Mutations in a nanobody designed against a PadR C-terminal domain-containing protein

The target was the transcription regulator PadR C-terminal domain-containing protein from Bacillaceae.

Target sequence: MHSSLTFFIFLQNYKQELEGRYNTYVSIEQAISNYKDNSEESLYRLFTLDYGKRTTKAAIEWCDFTLDKLSTKVD

Starting nanobody, numbered sequentially along the chain: EVQLQASGGGLVQPGGSLRLSCAASGIAVDSAIFSWYRQAPGKQREVVATILKKGNTAYQDSVEGRFTISRDMAKNTVYLQMNSLKPEDTAVYFCNALRRIGTAEWYWGQGTQVTVSS

Structure prediction before any mutation:
């Protein structure tokens, strides 16, 4: 079915966007940690980044699961 | 050990053609899903074409009708024929394979530069 292959390529691209987002979060987190600012503000920024990392990683895992399932169904 | 070797990039004028090759070793080209990705400077990497194990193909809208993904079982190679090239096709092109052995495994080749400029 044409729409199944279209969704497959969409998910491949969505995963690329999520990978970029995750790498950005990691880079920012590392920069904050290297600065060694122990302020309450820095701590809350790290909490927000950790949330972003975890939710983005979960979305990447969903993409992998879904691409894997689609690959067995369309092939 | 799985290795993917992309080649065939170059400098071409708008409207020209190039054929990219992805020579695979350690993996048969009909045992995995192969895709061509591209990444322009400062941009997110994106998939442009995919070929399934059974040979069905899919394309990104911006390249459909101009690009063709194919494979040669004897040479164990995946191709991307790129016709009617435009400046916006300028990017590093990468070959990727998704193989399932119990779990999904992703393999990447090195990129080959394609530059479309007058």

All structures and binding effects described here were computed, not measured.

Variant 1. After S35→F, predicted binding deteriorated relative to the starting design. In CDR1, S35 had formed a hydrogen bond with target Q12. The variant could not be placed reliably on the target, so its contacts were unknown. Phenylalanine lacks the hydroxyl and needs much more room, and either could explain the loss. The starting design remained the current lead.

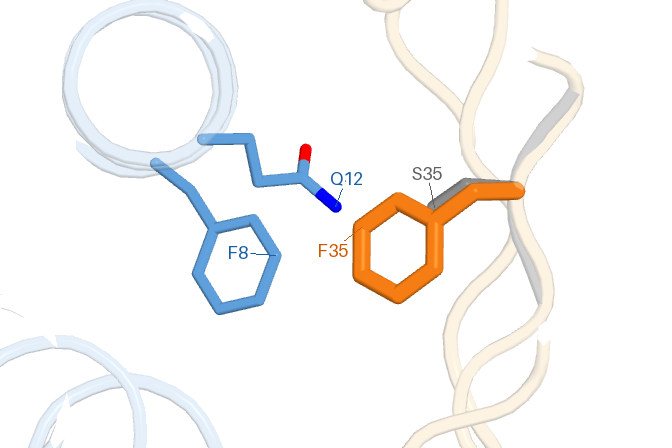
S35→F laid onto the earlier design's pose near target F8 and Q12, with the old side chain gray, the new one orange and target residues blue. Here and below, any dashes link polar atoms that lie close in one sampled model; only those that persist from model to model count as bonds in the text.

Variant 2. The complex bearing K54→Y was predicted to be looser than that of the current lead. K54, in CDR2, had hydrogen-bonded to the backbone of D75, the target's last residue. No dependable binding arrangement emerged with tyrosine. A flexible, positive side chain may have suited this acidic end better than a neutral ring, and K54 was kept.

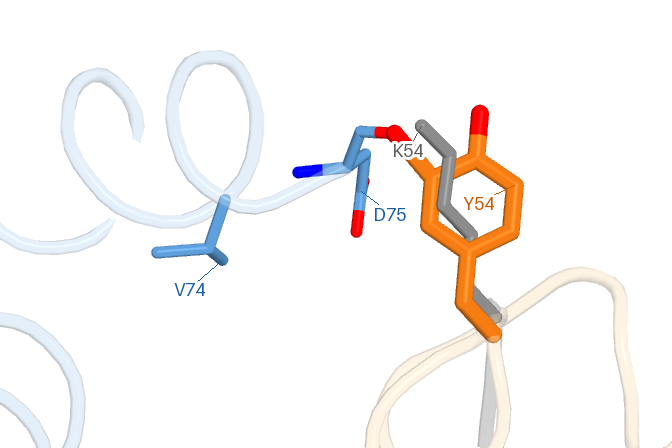
K54→Y beside target V74 and D75.

Variant 3. I33→L was expected to leave the nanobody less able to bind. The CDR1 isoleucine had rested against target F8 and S71, whereas the leucine variant's position on the target was uncertain. The two residues are equally large and similarly hydrophobic, which suggested that the branching of the side chain mattered. I33 stayed.

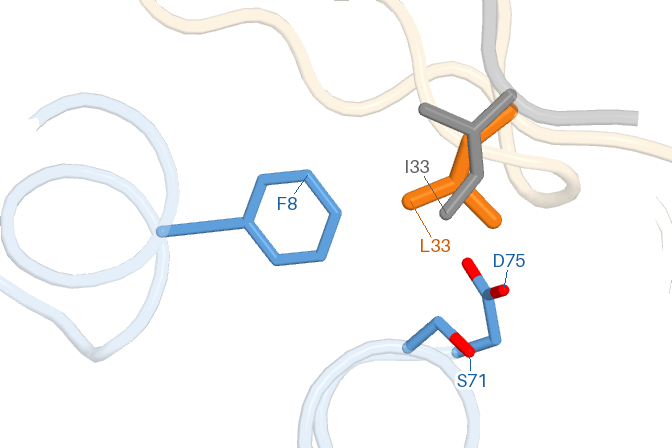
I33→L with target F8, S71 and D75.

Variant 4. Predicted binding improved after R99→A. Neither arginine nor alanine at this CDR3 position made lasting contact with the target, so the contacts did not explain the gain. An indirect effect on the loop's shape or charge was possible. This variant became the current lead.

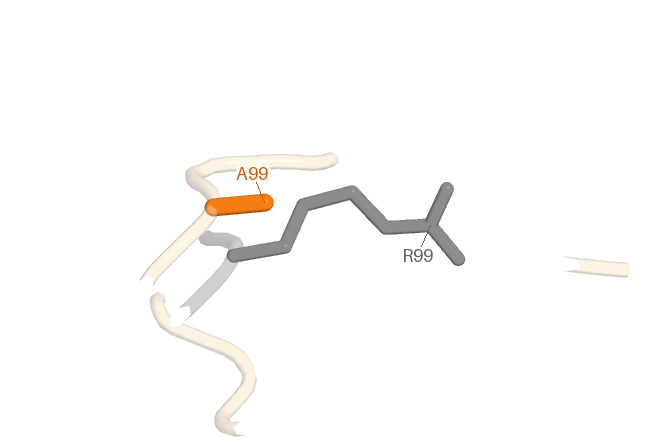
R99→A, with no target residue close enough to draw.

Variant 5. With N56→R, the modelled complex was likely tighter than with the current lead. The CDR2 asparagine had not engaged the target consistently, but arginine lay against target L5 and hydrogen-bonded to the backbone of target V74. Its long stem and polar tip plausibly let it serve both sites.

Nearby, binder L52 shifted from target L5 to F8, and the backbone of binder K54 gained a hydrogen bond to target D75. In the framework, Y37 lost a hydrogen bond to target Q12 and R45 stopped pressing against target Q16. The mutation was carried forward.

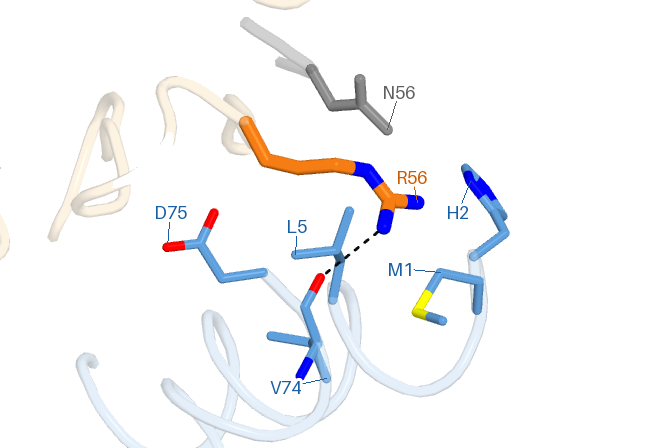
N56→R among target M1, H2, L5, V74 and D75.

Variant 6. R56→Y was predicted to make the nanobody less able to bind. Tyrosine only grazed target L5 and did not keep the bond to the target's V74 backbone. Binder L52 returned to target L5 at the expense of F8 and D75, and binder W106 lost a hydrogen bond to target D64. Added packing of binder R45 on target Q16 and binder K53 on target D75 apparently did not compensate. Arginine's reach and hydrogen bonding seemed more useful than bulk, and R56 was retained.

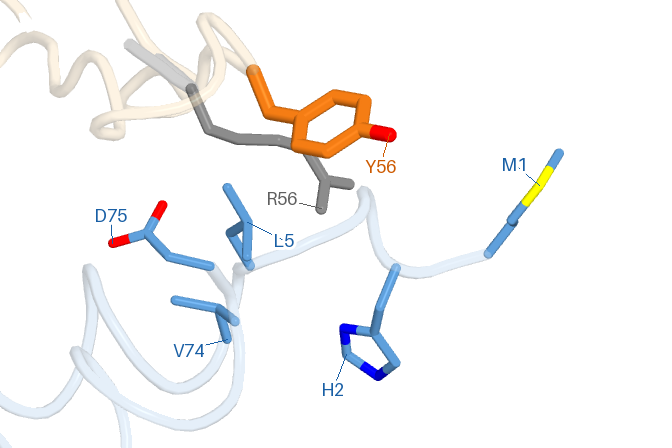
R56→Y among target M1, H2, L5, V74 and D75.

Variant 7. Computed binding improved after L98→F. Although this CDR3 leucine had touched target F8 in the starting design, it had no stable partner in the current lead. Phenylalanine settled against target D64 and D68. Even acidic residues offer carbon atoms to pack against, and the larger ring probably spanned a gap to this helix. F98 joined the current lead.

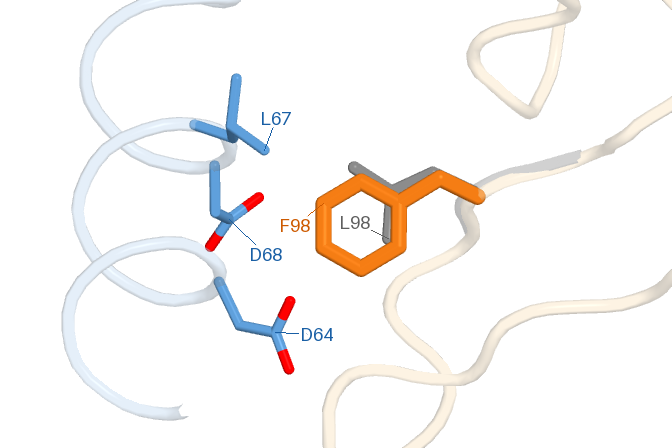
L98→F facing target D64, L67 and D68.

Variant 8. The complex bearing W106→D was predicted to be tighter than that of the current lead. The CDR3 tryptophan had covered target K15, D64 and L67 and hydrogen-bonded to D64. Aspartate gave these up for a salt bridge with target K15, while sitting near the like charges of target E19 and D64. Binder A104 also came against target D68, and binder W108 against target Q16. The charge pair and added packing may together have outweighed the repulsion and the lost ring. The mutation was adopted.

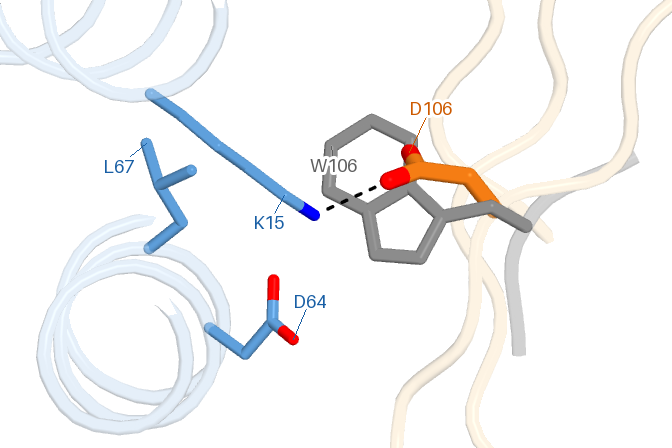
W106→D near target K15, D64 and L67.

Variant 9. L52→P was expected to leave the nanobody far less able to bind. In CDR2, leucine had contacted target F8, V74 and D75, but proline reached only V74. Binder R56 also lost its hold on target L5 and V74. Proline is short and restricts the backbone, so it may have both uncovered this patch and distorted the loop. Binder V47 gained packing on target N13 and binder D106 moved away from target E19, apparently to little benefit. L52 was kept.

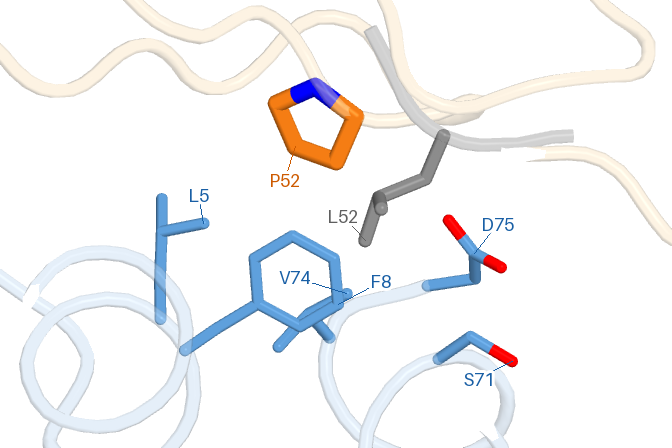
L52→P with target L5, F8, S71, V74 and D75.

Variant 10. Predicted binding remained comparable after A104→P. Alanine in CDR3 had touched target D68, and proline touched target D64 as well. The loop seemed to accommodate the ring, but the added contact brought no clear advantage. The current lead was unchanged.

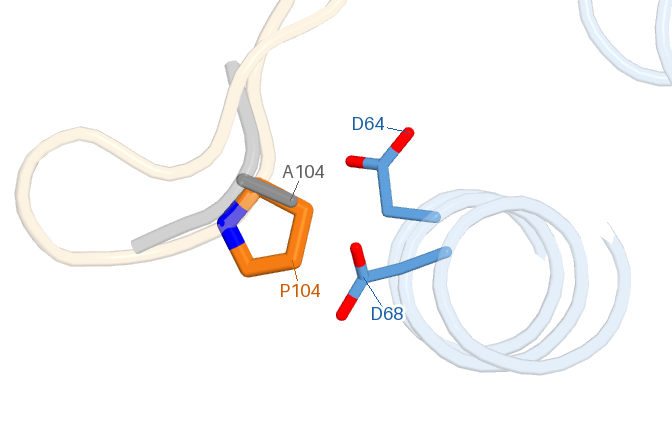
A104→P beside target D64 and D68.

Variant 11. With K53→R, the modelled complex was likely no different in strength from that of the current lead. Both residues hydrogen-bonded to target D75 through the CDR2 backbone, an interaction that needs no particular side chain. Arginine added a hydrogen bond to target S71, which may have done little more than replace one with water. It was not adopted.

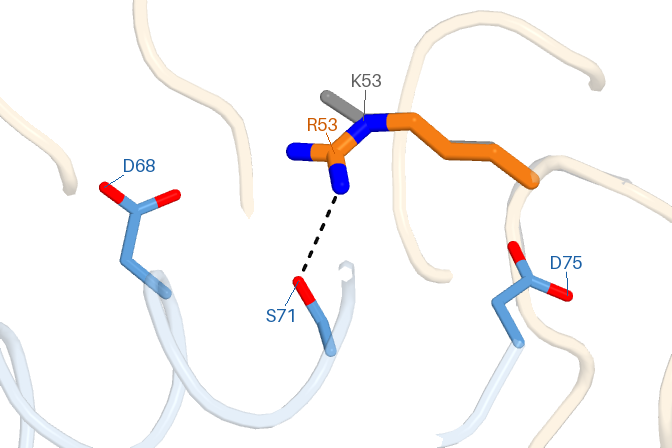
K53→R near target D68, S71 and D75.

Variant 12. F34→M was predicted to leave the nanobody just as able to bind. This CDR1 position lay between the interface residues I33 and S35, but neither side chain there had a persistent target contact. Exchanging one hydrophobic residue for another presumably left its neighbors in place. F34 stayed.

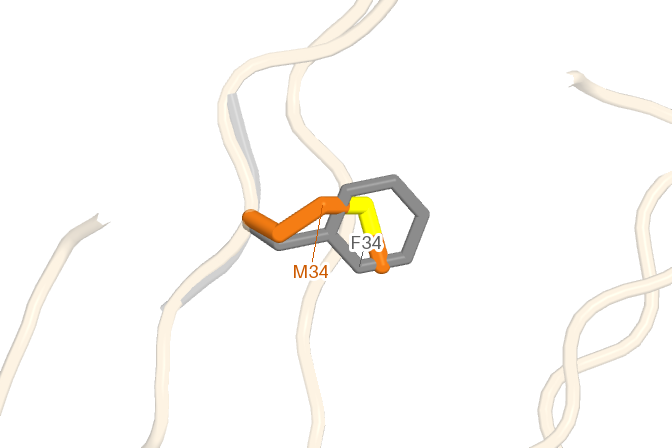
F34→M, with no target residue close enough to draw.

Variant 13. Computed binding remained comparable after L52→F. Phenylalanine kept leucine's contacts with target F8, V74 and D75 and extended to target L5 and S71. Taken with the proline variant, this suggested that the site needed a sizeable hydrophobic residue compatible with the loop, and that leucine was already large enough. L52 was retained.

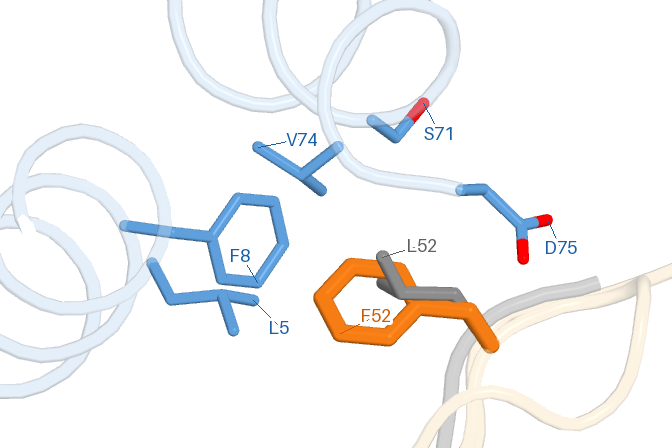
L52→F with target L5, F8, S71, V74 and D75.

Variant 14. The complex bearing T50→Y was predicted to be far looser than that of the current lead. T50, in CDR2, had hydrogen-bonded to target Q12, and the variant yielded no trustworthy pose. Tyrosine also has a hydroxyl, but holds it much farther from the backbone. As at binder position 35, an aromatic ring was probably too large for the space around target Q12. The mutation was dropped.

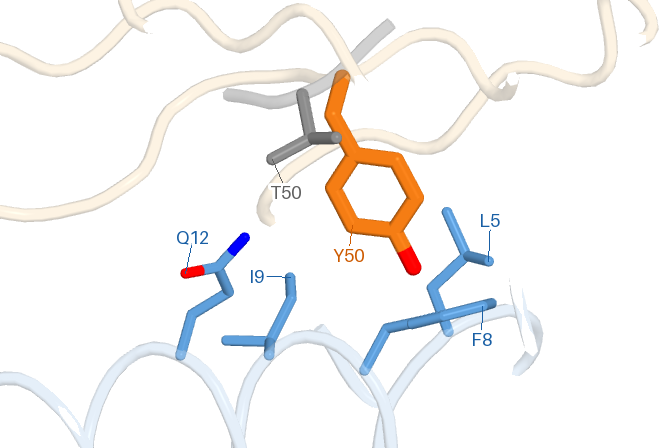
T50→Y near target L5, F8, I9 and Q12.

Variant 15. T103→P was expected to leave the nanobody about equally able to bind. Neither residue engaged the target consistently, and this part of CDR3 appeared to tolerate a stiffer backbone without profiting from it. The current lead kept T103.

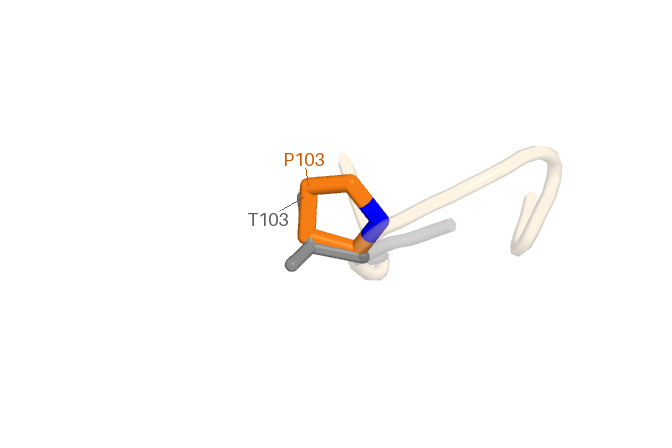
T103→P, with no target residue close enough to draw.

Variant 16. Predicted binding deteriorated after F98→S. The ring had by then lain against target D64, L67 and D68, whereas serine made no lasting contact. Binder I33 also lost its packing on target F8 and S71, and binder R100 its salt bridge with target D68. New contacts of binder T50 with target Q12 and binder R56 with target D75 apparently fell short of replacing them. The ring may therefore have steadied its neighbors as well as filling space, and F98 was kept.

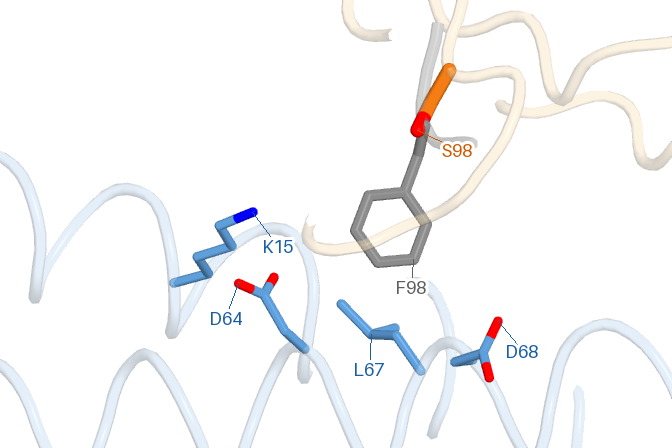
F98→S with target K15, D64, L67 and D68.

The best design overall was variant 8, which combined N56→R, L98→F, R99→A and W106→D. It was predicted to bind far better than the starting design, with a confidently modelled interface.

Final sequence: EVQLQASGGGLVQPGGSLRLSCAASGIAVDSAIFSWYRQAPGKQREVVATILKKGRTAYQDSVEGRFTISRDMAKNTVYLQMNSLKPEDTAVYFCNAFARIGTAEDYWGQGTQVTVSS

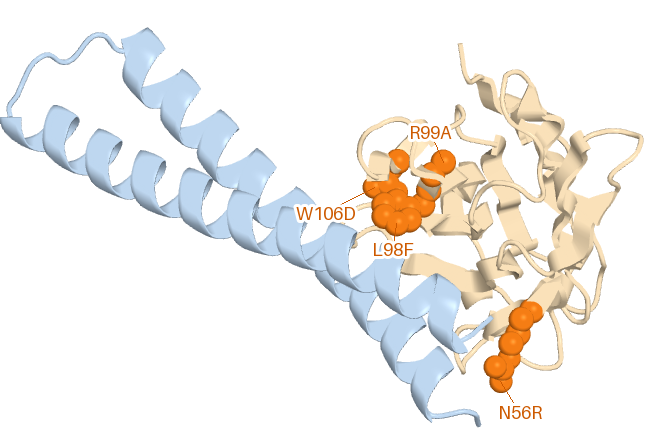
The final complex, with the target pale blue, the binder pale orange and the side chains that differ from the start as orange spheres.

Against this target, the predictions favored small hydroxyl residues at binder positions 35 and 50, hydrogen-bonded to target Q12. Around target F8 they favored isoleucine at binder 33 and leucine or phenylalanine at binder 52. Toward the target's C-terminal end, they favored lysine at binder 54 and arginine at 56, the latter linking target L5 and V74. In CDR3 they favored an aromatic ring at 98 against target D64, L67 and D68, aspartate at 106 opposite target K15, and, for unclear reasons, alanine over arginine at 99.

The modelled interface also included binder R100 paired with target D68, and framework residues Y37, Q44, R45, V47 and W108 along the target helix from I9 to E17, though none of these was mutated. The predictions argued against aromatic residues at binder 35, 50, 54 and 56, leucine at 33, proline at 52 and serine at 98. Extra contacts alone, as at binder 52, 53 and 104, were not enough to improve predicted binding.